Substitutions in a nanobody modelled against a bacterial DUF3237 protein

The starting design is a nanobody that sits against the loops and strands around an exposed tryptophan of its target, a bacterial DUF3237 domain-containing protein. All structures, gains, losses and neutral effects here are computed, not measured.

Target sequence: MSESTRIRVTLRWVQILDNKEPFFKERGEFFFRARVRGDGAPQETRIPEEGTFEISDHPAWNKVTFDRVIFEGPVKDTLEIQIEGEEVDRTSANDALELYKRTFTGDPSAWLGEHSPHDEDEDPENLKDWRVCYRIERA

Starting nanobody, numbered sequentially rather than by an antibody scheme: QVQLQESGGGLVEAGGSLRLSCLGSGLTFSSIPYGWFRQAPGKEREFVASIYKNPDVTNYADSVKGRFTISRDNAKNTVYLQMSSLKPEDTAVYYCAGLNRRNEVVWGQGTQVTVSS

Structure prediction before any mutation:
């Protein structure tokens, strides 16, 4: 029987590569959802809690830091992370960014650290319209 | 049009602190994102920090994380860069920048920061 370990997952930053807007409209309004499951029910987080963040896809401004805890709790041998982003269009349906999904298995000590685009070997699917970075650490 | 004027640069010893200010003129100051960039002699201008209309939406270059803090005061039309634990490598001309409604960068004139060892 696996022993449980308490961990914390923090969403560090996101980077918007495509703001989902026509050329004439420079900044999109975004919100994000994380769903993280360790040992038990999934924990869900909306960022921001209400409304949206206005974010540009201009290369010098397209990376934004949240440092928001999206999970804190026990894990055994599995951790599931899903992170979604949506651009809100007030006159039409929302546009979704590509889903980030990753499942960690085995020993939690092997999952610790920062997970970002520089660790592309750990993210088998390249996202075309955005990037996410999160950190897993013992709580 | 938004115009930007930096102030607060100067000479400071390594390990010291300095606060840069960027005063914006124009009634649309509070609606656009801002950033700080820097350029050392012989190098390309590099990103330092950014802040959006929502001041909780920020980003930092890795080289300054934990040492520099960007903030804004919309009532005073001012963006700040609080610099701490300064290193000689931080020596540069620091530029305030704003991103206008057309995603065009508006630059300030720059303020010199010199960190002596």
């Amino acid at each position: 029987m696996s022993e449980s370990t308490r961990i914390r997952v923090t969403l560090r930053w996101v980077q918007i590569l495509d703001n989902k807007e026509p050329f004439f409209k420079e900044r999109g309004e975004f919100f994000f959802r994380a769903r993280v499951r360790g040992d038990g029910a999934p924990q869900e987080t909306r960022i921001p809690e209400e409304g949206t963040f206005e974010i540009s896809d201009h290369p010098a401004w397209n990376k934004v830091t949240f440092d928001r805890v999206i999970f804190e709790g026990p894990v055994k041998d599995t951790l599931e992370i899903q992170i979604e982003g949506e651009e809100v269009d007030r006159t039409s349906a929302n546009d979704a960014l590509e889903l980030y999904k990753r499942t960690f298995t085995g020993d939690p000590s092997a999952w610790l650290g920062e997970h970002s685009p520089h660790d592309e070997d750990e993210d088998p699917e390249n996202l075309k319209d955005w990037r996410v970075c999160y950190r897993i650490e013992r709580a | 049009q938004v115009q930007l004027q930096e102030s607060g640069g100067g000479l400071v010893e390594a390990g010291g602190s300095l606060r840069l200010s960027c005063l914006g003129s124009g009634l649309t100051f509070s609606s656009i994102p801002y950033g700080w960039f820097r350029q050392a002699p012989g190098k390309e201008r590099e990103f330092v920090a950014s802040i959006y209309k929502n001041p909780d939406v920020t980003n930092y270059a890795d080289s300054v994380k934990g040492r520099f803090t960007i903030s804004r005061d919309n009532a005073k039309n001012t963006v700040y860069l609080q610099m701490s634990s300064l290193k000689p490598e931080d020596t540069a001309v620091y530029y305030c920048a704003g991103l206008n409604r057309r995603n065009e960068v508006v630059w300030g004139q720059g303020t010199q920061v010199t960190v002596s060892s």

The binder's Pro33, Phe37, Ser50, Tyr52, Ala97, Leu99 and Val105 surround target Trp61. On one side, the binder's CDR2 loop lies against target Phe53 and Val64. On the other, CDR1 and CDR3 meet target Arg27.

Binder Val57, in CDR2, rests against target Phe53 and Val64. Would one expect V57L to weaken binding?

Result: No, better binding is predicted, and this design becomes the baseline. Leu57 keeps target Phe53 and reaches Phe66 in place of Val64. The longer nonpolar side chain probably fits this aromatic patch better.

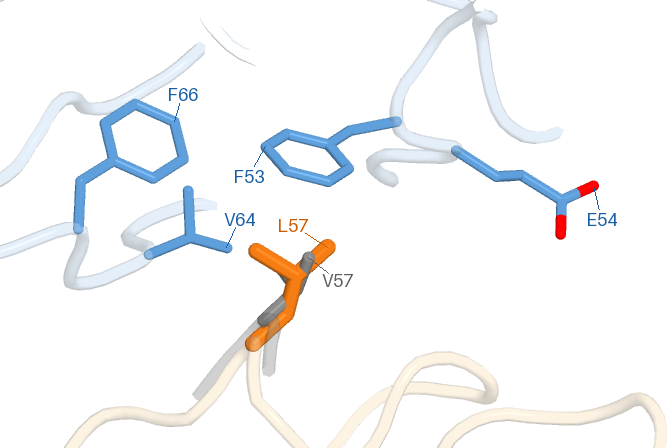
V57L, with the old side chain gray, the new one orange, and target Phe53, Glu54, Val64 and Phe66 blue. Each close-up shows one of several predicted models, with close polar atoms joined by dashes; the text goes by what most predictions agree on, which may be fewer bonds.

Binder Thr58, in CDR2, forms backbone hydrogen bonds with target Thr65, while Asn100, in CDR3, grazes target Arg27. Does T58D with N100K favour or disfavour binding?

Result: It is predicted to disfavour binding, so the baseline stands. Asp58 loses the bonds to target Thr65, and Lys100 only brushes target Glu26. Binder Arg102 gains a salt bridge to target Asp57, but binder Asn103 loses its hydrogen bonds. The lost bonds may explain the decline, though neither substitution is isolated.

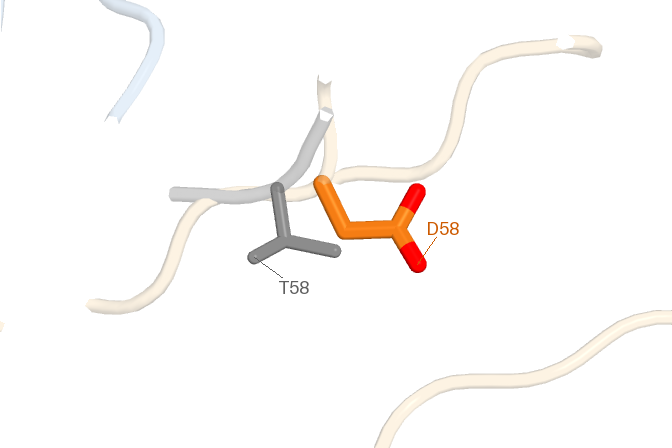
T58D, with no target residue near enough to be drawn.

In CDR3, Leu99 lies against target His58 and Trp61, and Asn103 hydrogen-bonds to target Ser56 and Asp57. Is L99A with N103D a neutral change?

Result: No, it is predicted to be strongly detrimental and is dropped. The variant has no reliable modelled placement, so its contacts are unknown. Alanine may leave a gap beside target Trp61, and aspartate may repel target Asp57.

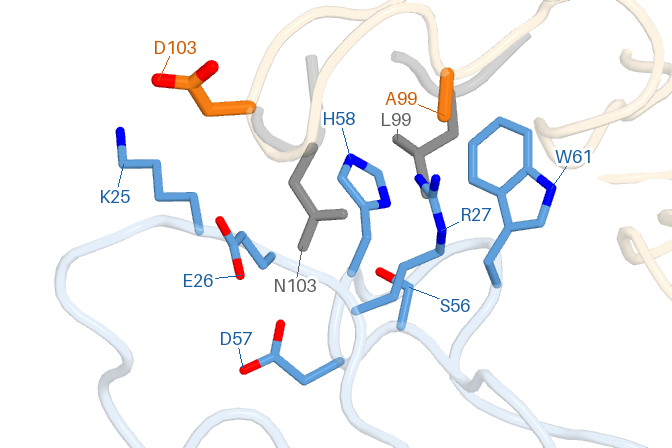
L99A and N103D laid onto the baseline pose, with target residues including Ser56, Asp57, His58 and Trp61.

Binder Tyr52, in CDR2, contacts target Glu54, Ile55, Trp61 and Val64 and hydrogen-bonds to the backbone of Ser56 and Trp61. Is the Y52F design predicted to bind less well than the baseline?

Result: No, better binding is predicted, and Y52F joins the baseline. Phe52 lacks those hydrogen bonds but stays against target Trp61 and Val64. Binder Ser50 now bonds to the backbone of target Ala60, and binder Lys53 forms a salt bridge with target Glu54. Binder Leu57 trades target Phe66 for Val64, while binder Thr58 loses its backbone pairing and Ala97 its packing. Removing the hydroxyl may let CDR2 settle more favourably.

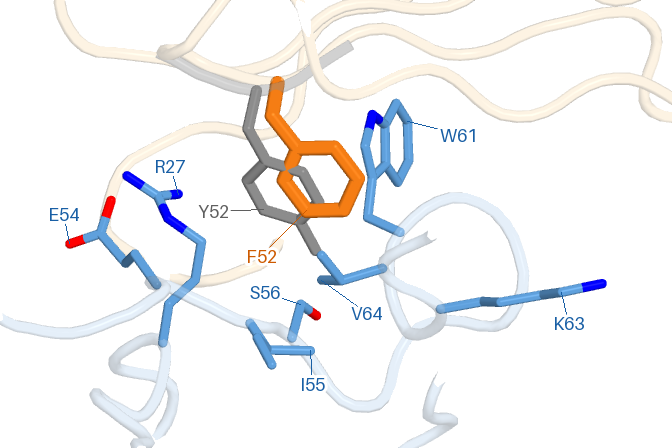
Y52F among target residues including Glu54, Ile55, Ser56, Trp61 and Val64.

In CDR3, Arg102 grazes target Lys25, while Asn103 rests on that lysine and hydrogen-bonds to target Ser56 and Asp57. Does R102G with N103G help or hinder binding?

Result: It is predicted to do neither, and the baseline stays. Both glycines make only glancing contact, which suggests that the hydrogen bonds of Asn103 are dispensable, at least in this pairing.

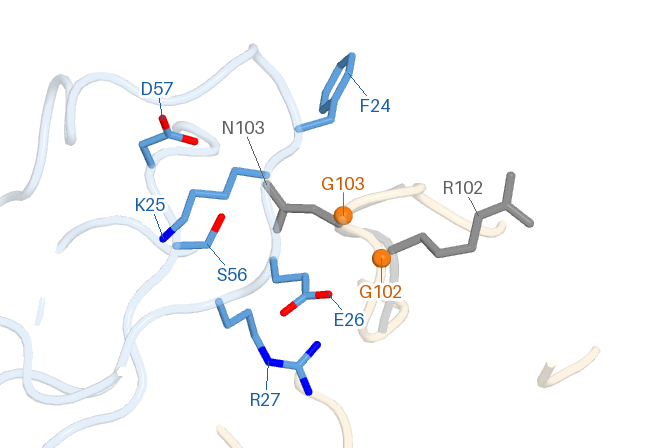
R102G and N103G near target residues including Lys25, Glu26, Ser56 and Asp57.

Binder Glu104, in CDR3, has no lasting contact with the target. Is E104R neutral as far as binding goes?

Result: Yes, it is computed to be about neutral and is not kept. Arg104 finds no steady partner either, which probably explains why reversing the charge matters little. The salt bridge from binder Lys53 and the packing of binder Asn59 on target Lys63 disappear without evident net cost.

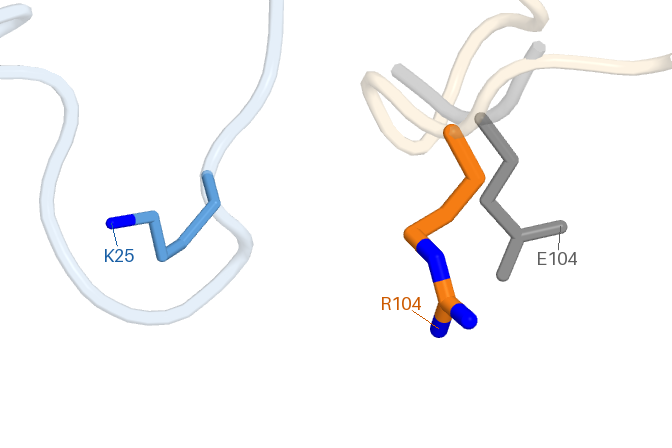
E104R with target Lys25.

Binder Arg102 sits at the edge of the interface, just reaching target Lys25. Would one expect R102K to bind less well than the baseline?

Result: No, comparable binding is expected, and arginine stays. Lysine preserves both the positive charge and the faint contact, so the target probably sees little difference.

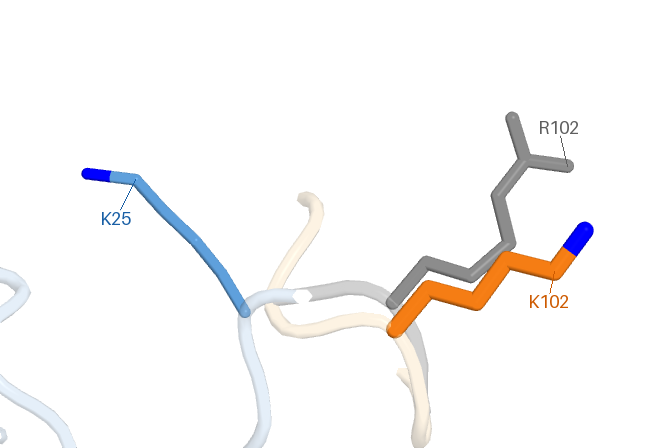
R102K with target Lys25.

Binder Ser50, in CDR2, tucks against target Trp61 and hydrogen-bonds to the backbone of Ala60. Does S50E favour or disfavour binding?

Result: It strongly disfavours predicted binding and is discarded. No dependable bound arrangement emerges. Glutamate is probably too large for this snug site, and burying its charge would be costly.

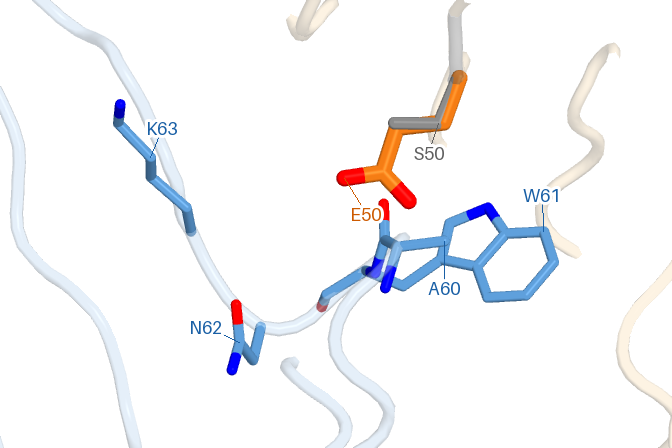
S50E laid onto the baseline pose, with target Ala60, Trp61, Asn62 and Lys63.

Binder Ile32, in CDR1, skims target Arg27, and Lys53, in CDR2, forms the salt bridge with target Glu54. Is I32V with K53G a neutral change?

Result: No, it is predicted to be detrimental and is not adopted. Neither new residue holds a target contact, although binder Val105 gains one with target Trp61. Losing the salt bridge may contribute, but it also vanishes harmlessly with E104R, so a more flexible CDR2 or the smaller Val32 could matter too.

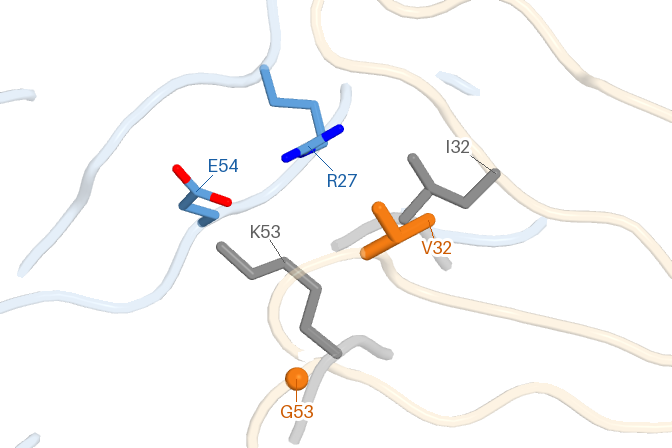
I32V and K53G with target Arg27 and Glu54.

Binder Leu99 presses against target Arg27 and Trp61 and bonds to Arg27 through its backbone, while binder Glu104 has no steady partner. Is the design with L99I and E104Y predicted to bind less well than the baseline?

Result: Yes, it is predicted to bind less well, and the baseline holds. Ile99 keeps the backbone bond and target Trp61 but shifts its packing from Arg27 to His58. Tyr104 stays unengaged. New contacts elsewhere, including a salt bridge from binder Arg101 to target Glu26, do not make up the difference. Isoleucine branches nearer the backbone and may fit less well, though its effect is not isolated.

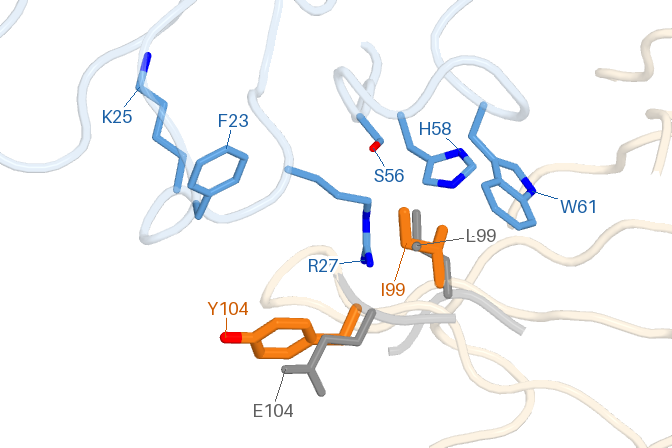
L99I and E104Y with target residues including Arg27, His58 and Trp61.

Binder Leu99 spans target Arg27 and Trp61, and binder Asn103 meets target Lys25, Ser56 and Asp57. Does L99F with N103F help or hinder binding?

Result: It is predicted to hinder binding greatly and is dropped. Phe99 adds contact with target His58. Phe103 lies along target Lys25, Glu26 and Arg27 without the former hydrogen bonds, and binder Phe37 loses target Trp61. The bulky rings may disturb the fit around that tryptophan.

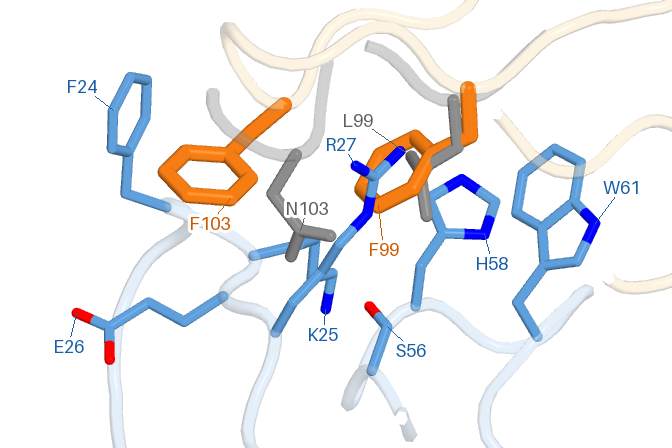
L99F and N103F with target residues including Lys25, Glu26, Arg27, His58 and Trp61.

Is L99V alone, which shortens the binder side chain against target Arg27 and Trp61, a neutral change?

Result: No, it is computed to be detrimental, so leucine stays. Val99 keeps the same partners and binder Val105 gains target Trp61, so the contacts do not explain the loss. Leucine may simply fill the space better.

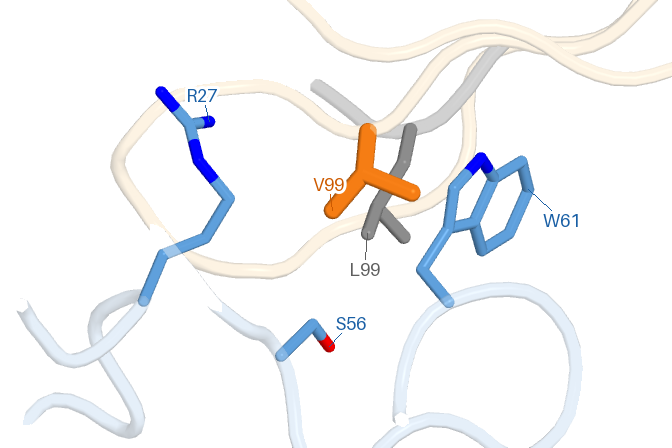
L99V with target Arg27, Ser56 and Trp61.

Binder Ser31, in CDR1, only brushes target Arg27, while Asn100, in CDR3, bonds to it through the backbone. Would one expect S31D with N100T to weaken binding?

Result: No, better binding is expected, and both substitutions enter the baseline. The backbones of binder Asp31, Thr100 and Arg101 all hydrogen-bond to target Arg27. Aspartate's negative charge may suit that arginine and offset the positive charge of binder Lys53, now close by. Neither substitution can take the credit alone.

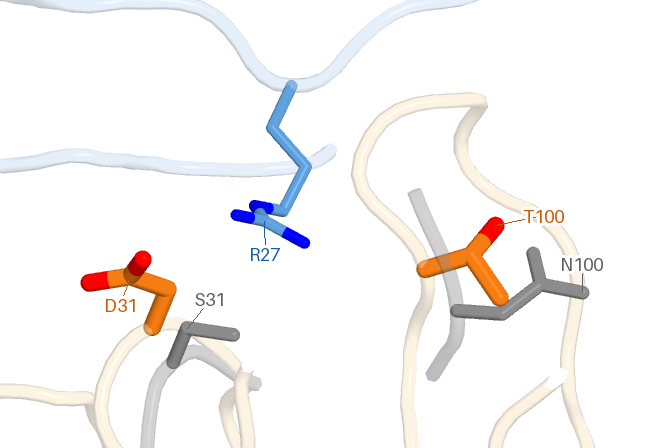
S31D and N100T with target Arg27.

Binder Leu57 rests on target Phe53 and Val64, and binder Leu99 on target Arg27 and Trp61. Does L57F with L99V favour or disfavour binding?

Result: It is predicted to disfavour binding strongly and is not kept. Phe57 adds target Phe66, while Val99 shifts its packing from target Arg27 to Ser56. L99V alone costs less on the earlier baseline, so crowding by the new ring may add to the harm.

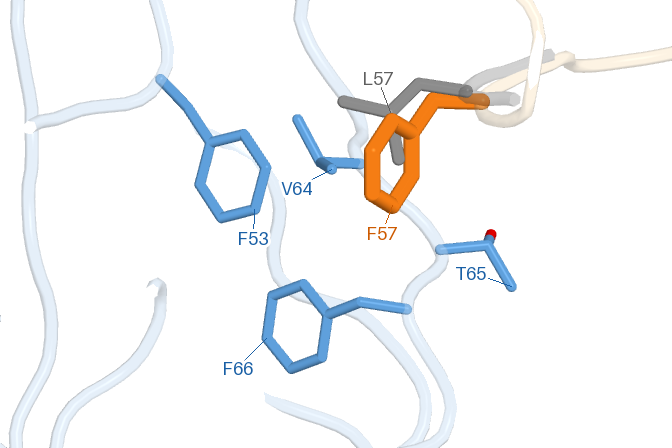
L57F with target Phe53, Val64, Thr65 and Phe66.

Binder Pro33, in CDR1, sits against target Arg27 and Trp61, and binder Arg102 grazes target Lys25 and Glu26. Is P33V with R102Q neutral for binding?

Result: No, it is predicted to be detrimental, and the baseline stands. Both new residues keep the same partners, so the contacts offer no explanation. Since position 102 tolerates other substitutions, the loss of proline's rigidity is a plausible but unproven cause.

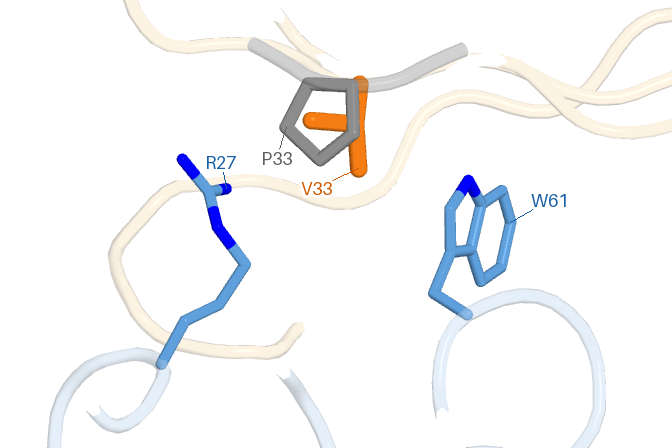
P33V with target Arg27 and Trp61.

The best design overall carries S31D, Y52F, V57L and N100T. It is predicted to bind far better than the start, with moderate confidence in the modelled interface.

Final sequence: QVQLQESGGGLVEAGGSLRLSCLGSGLTFSDIPYGWFRQAPGKEREFVASIFKNPDLTNYADSVKGRFTISRDNAKNTVYLQMSSLKPEDTAVYYCAGLTRRNEVVWGQGTQVTVSS

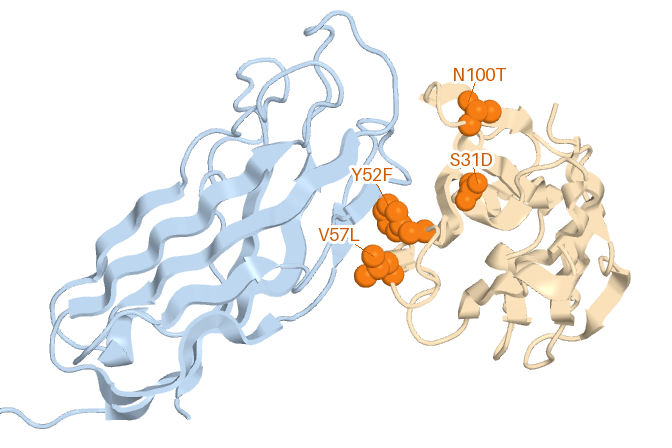
The final complex, with the target pale blue, the binder pale orange and the side chains that differ from the start as orange spheres.

What does this target want from a binder? The predictions favour a close, mostly nonpolar fit around target Trp61, supplied by binder Pro33, a small Ser50, Phe52 in preference to tyrosine, and Leu99. They favour leucine at binder position 57 against target Phe53 and Val64. Around this core, they favour backbone hydrogen bonds to target Arg27, with binder Asp31 and Thr100 taken together, and perhaps binder Lys53 facing target Glu54. Binder positions 102 to 104 appear more forgiving, though no gain comes from them.

The predictions argue against glutamate at binder position 50 and against replacing Leu99, since every design that does so fares worse. Evidence from paired substitutions also suggests caution with valine at 33, glycine at 53, phenylalanine at 57, aspartate at 58, and aspartate or phenylalanine at 103.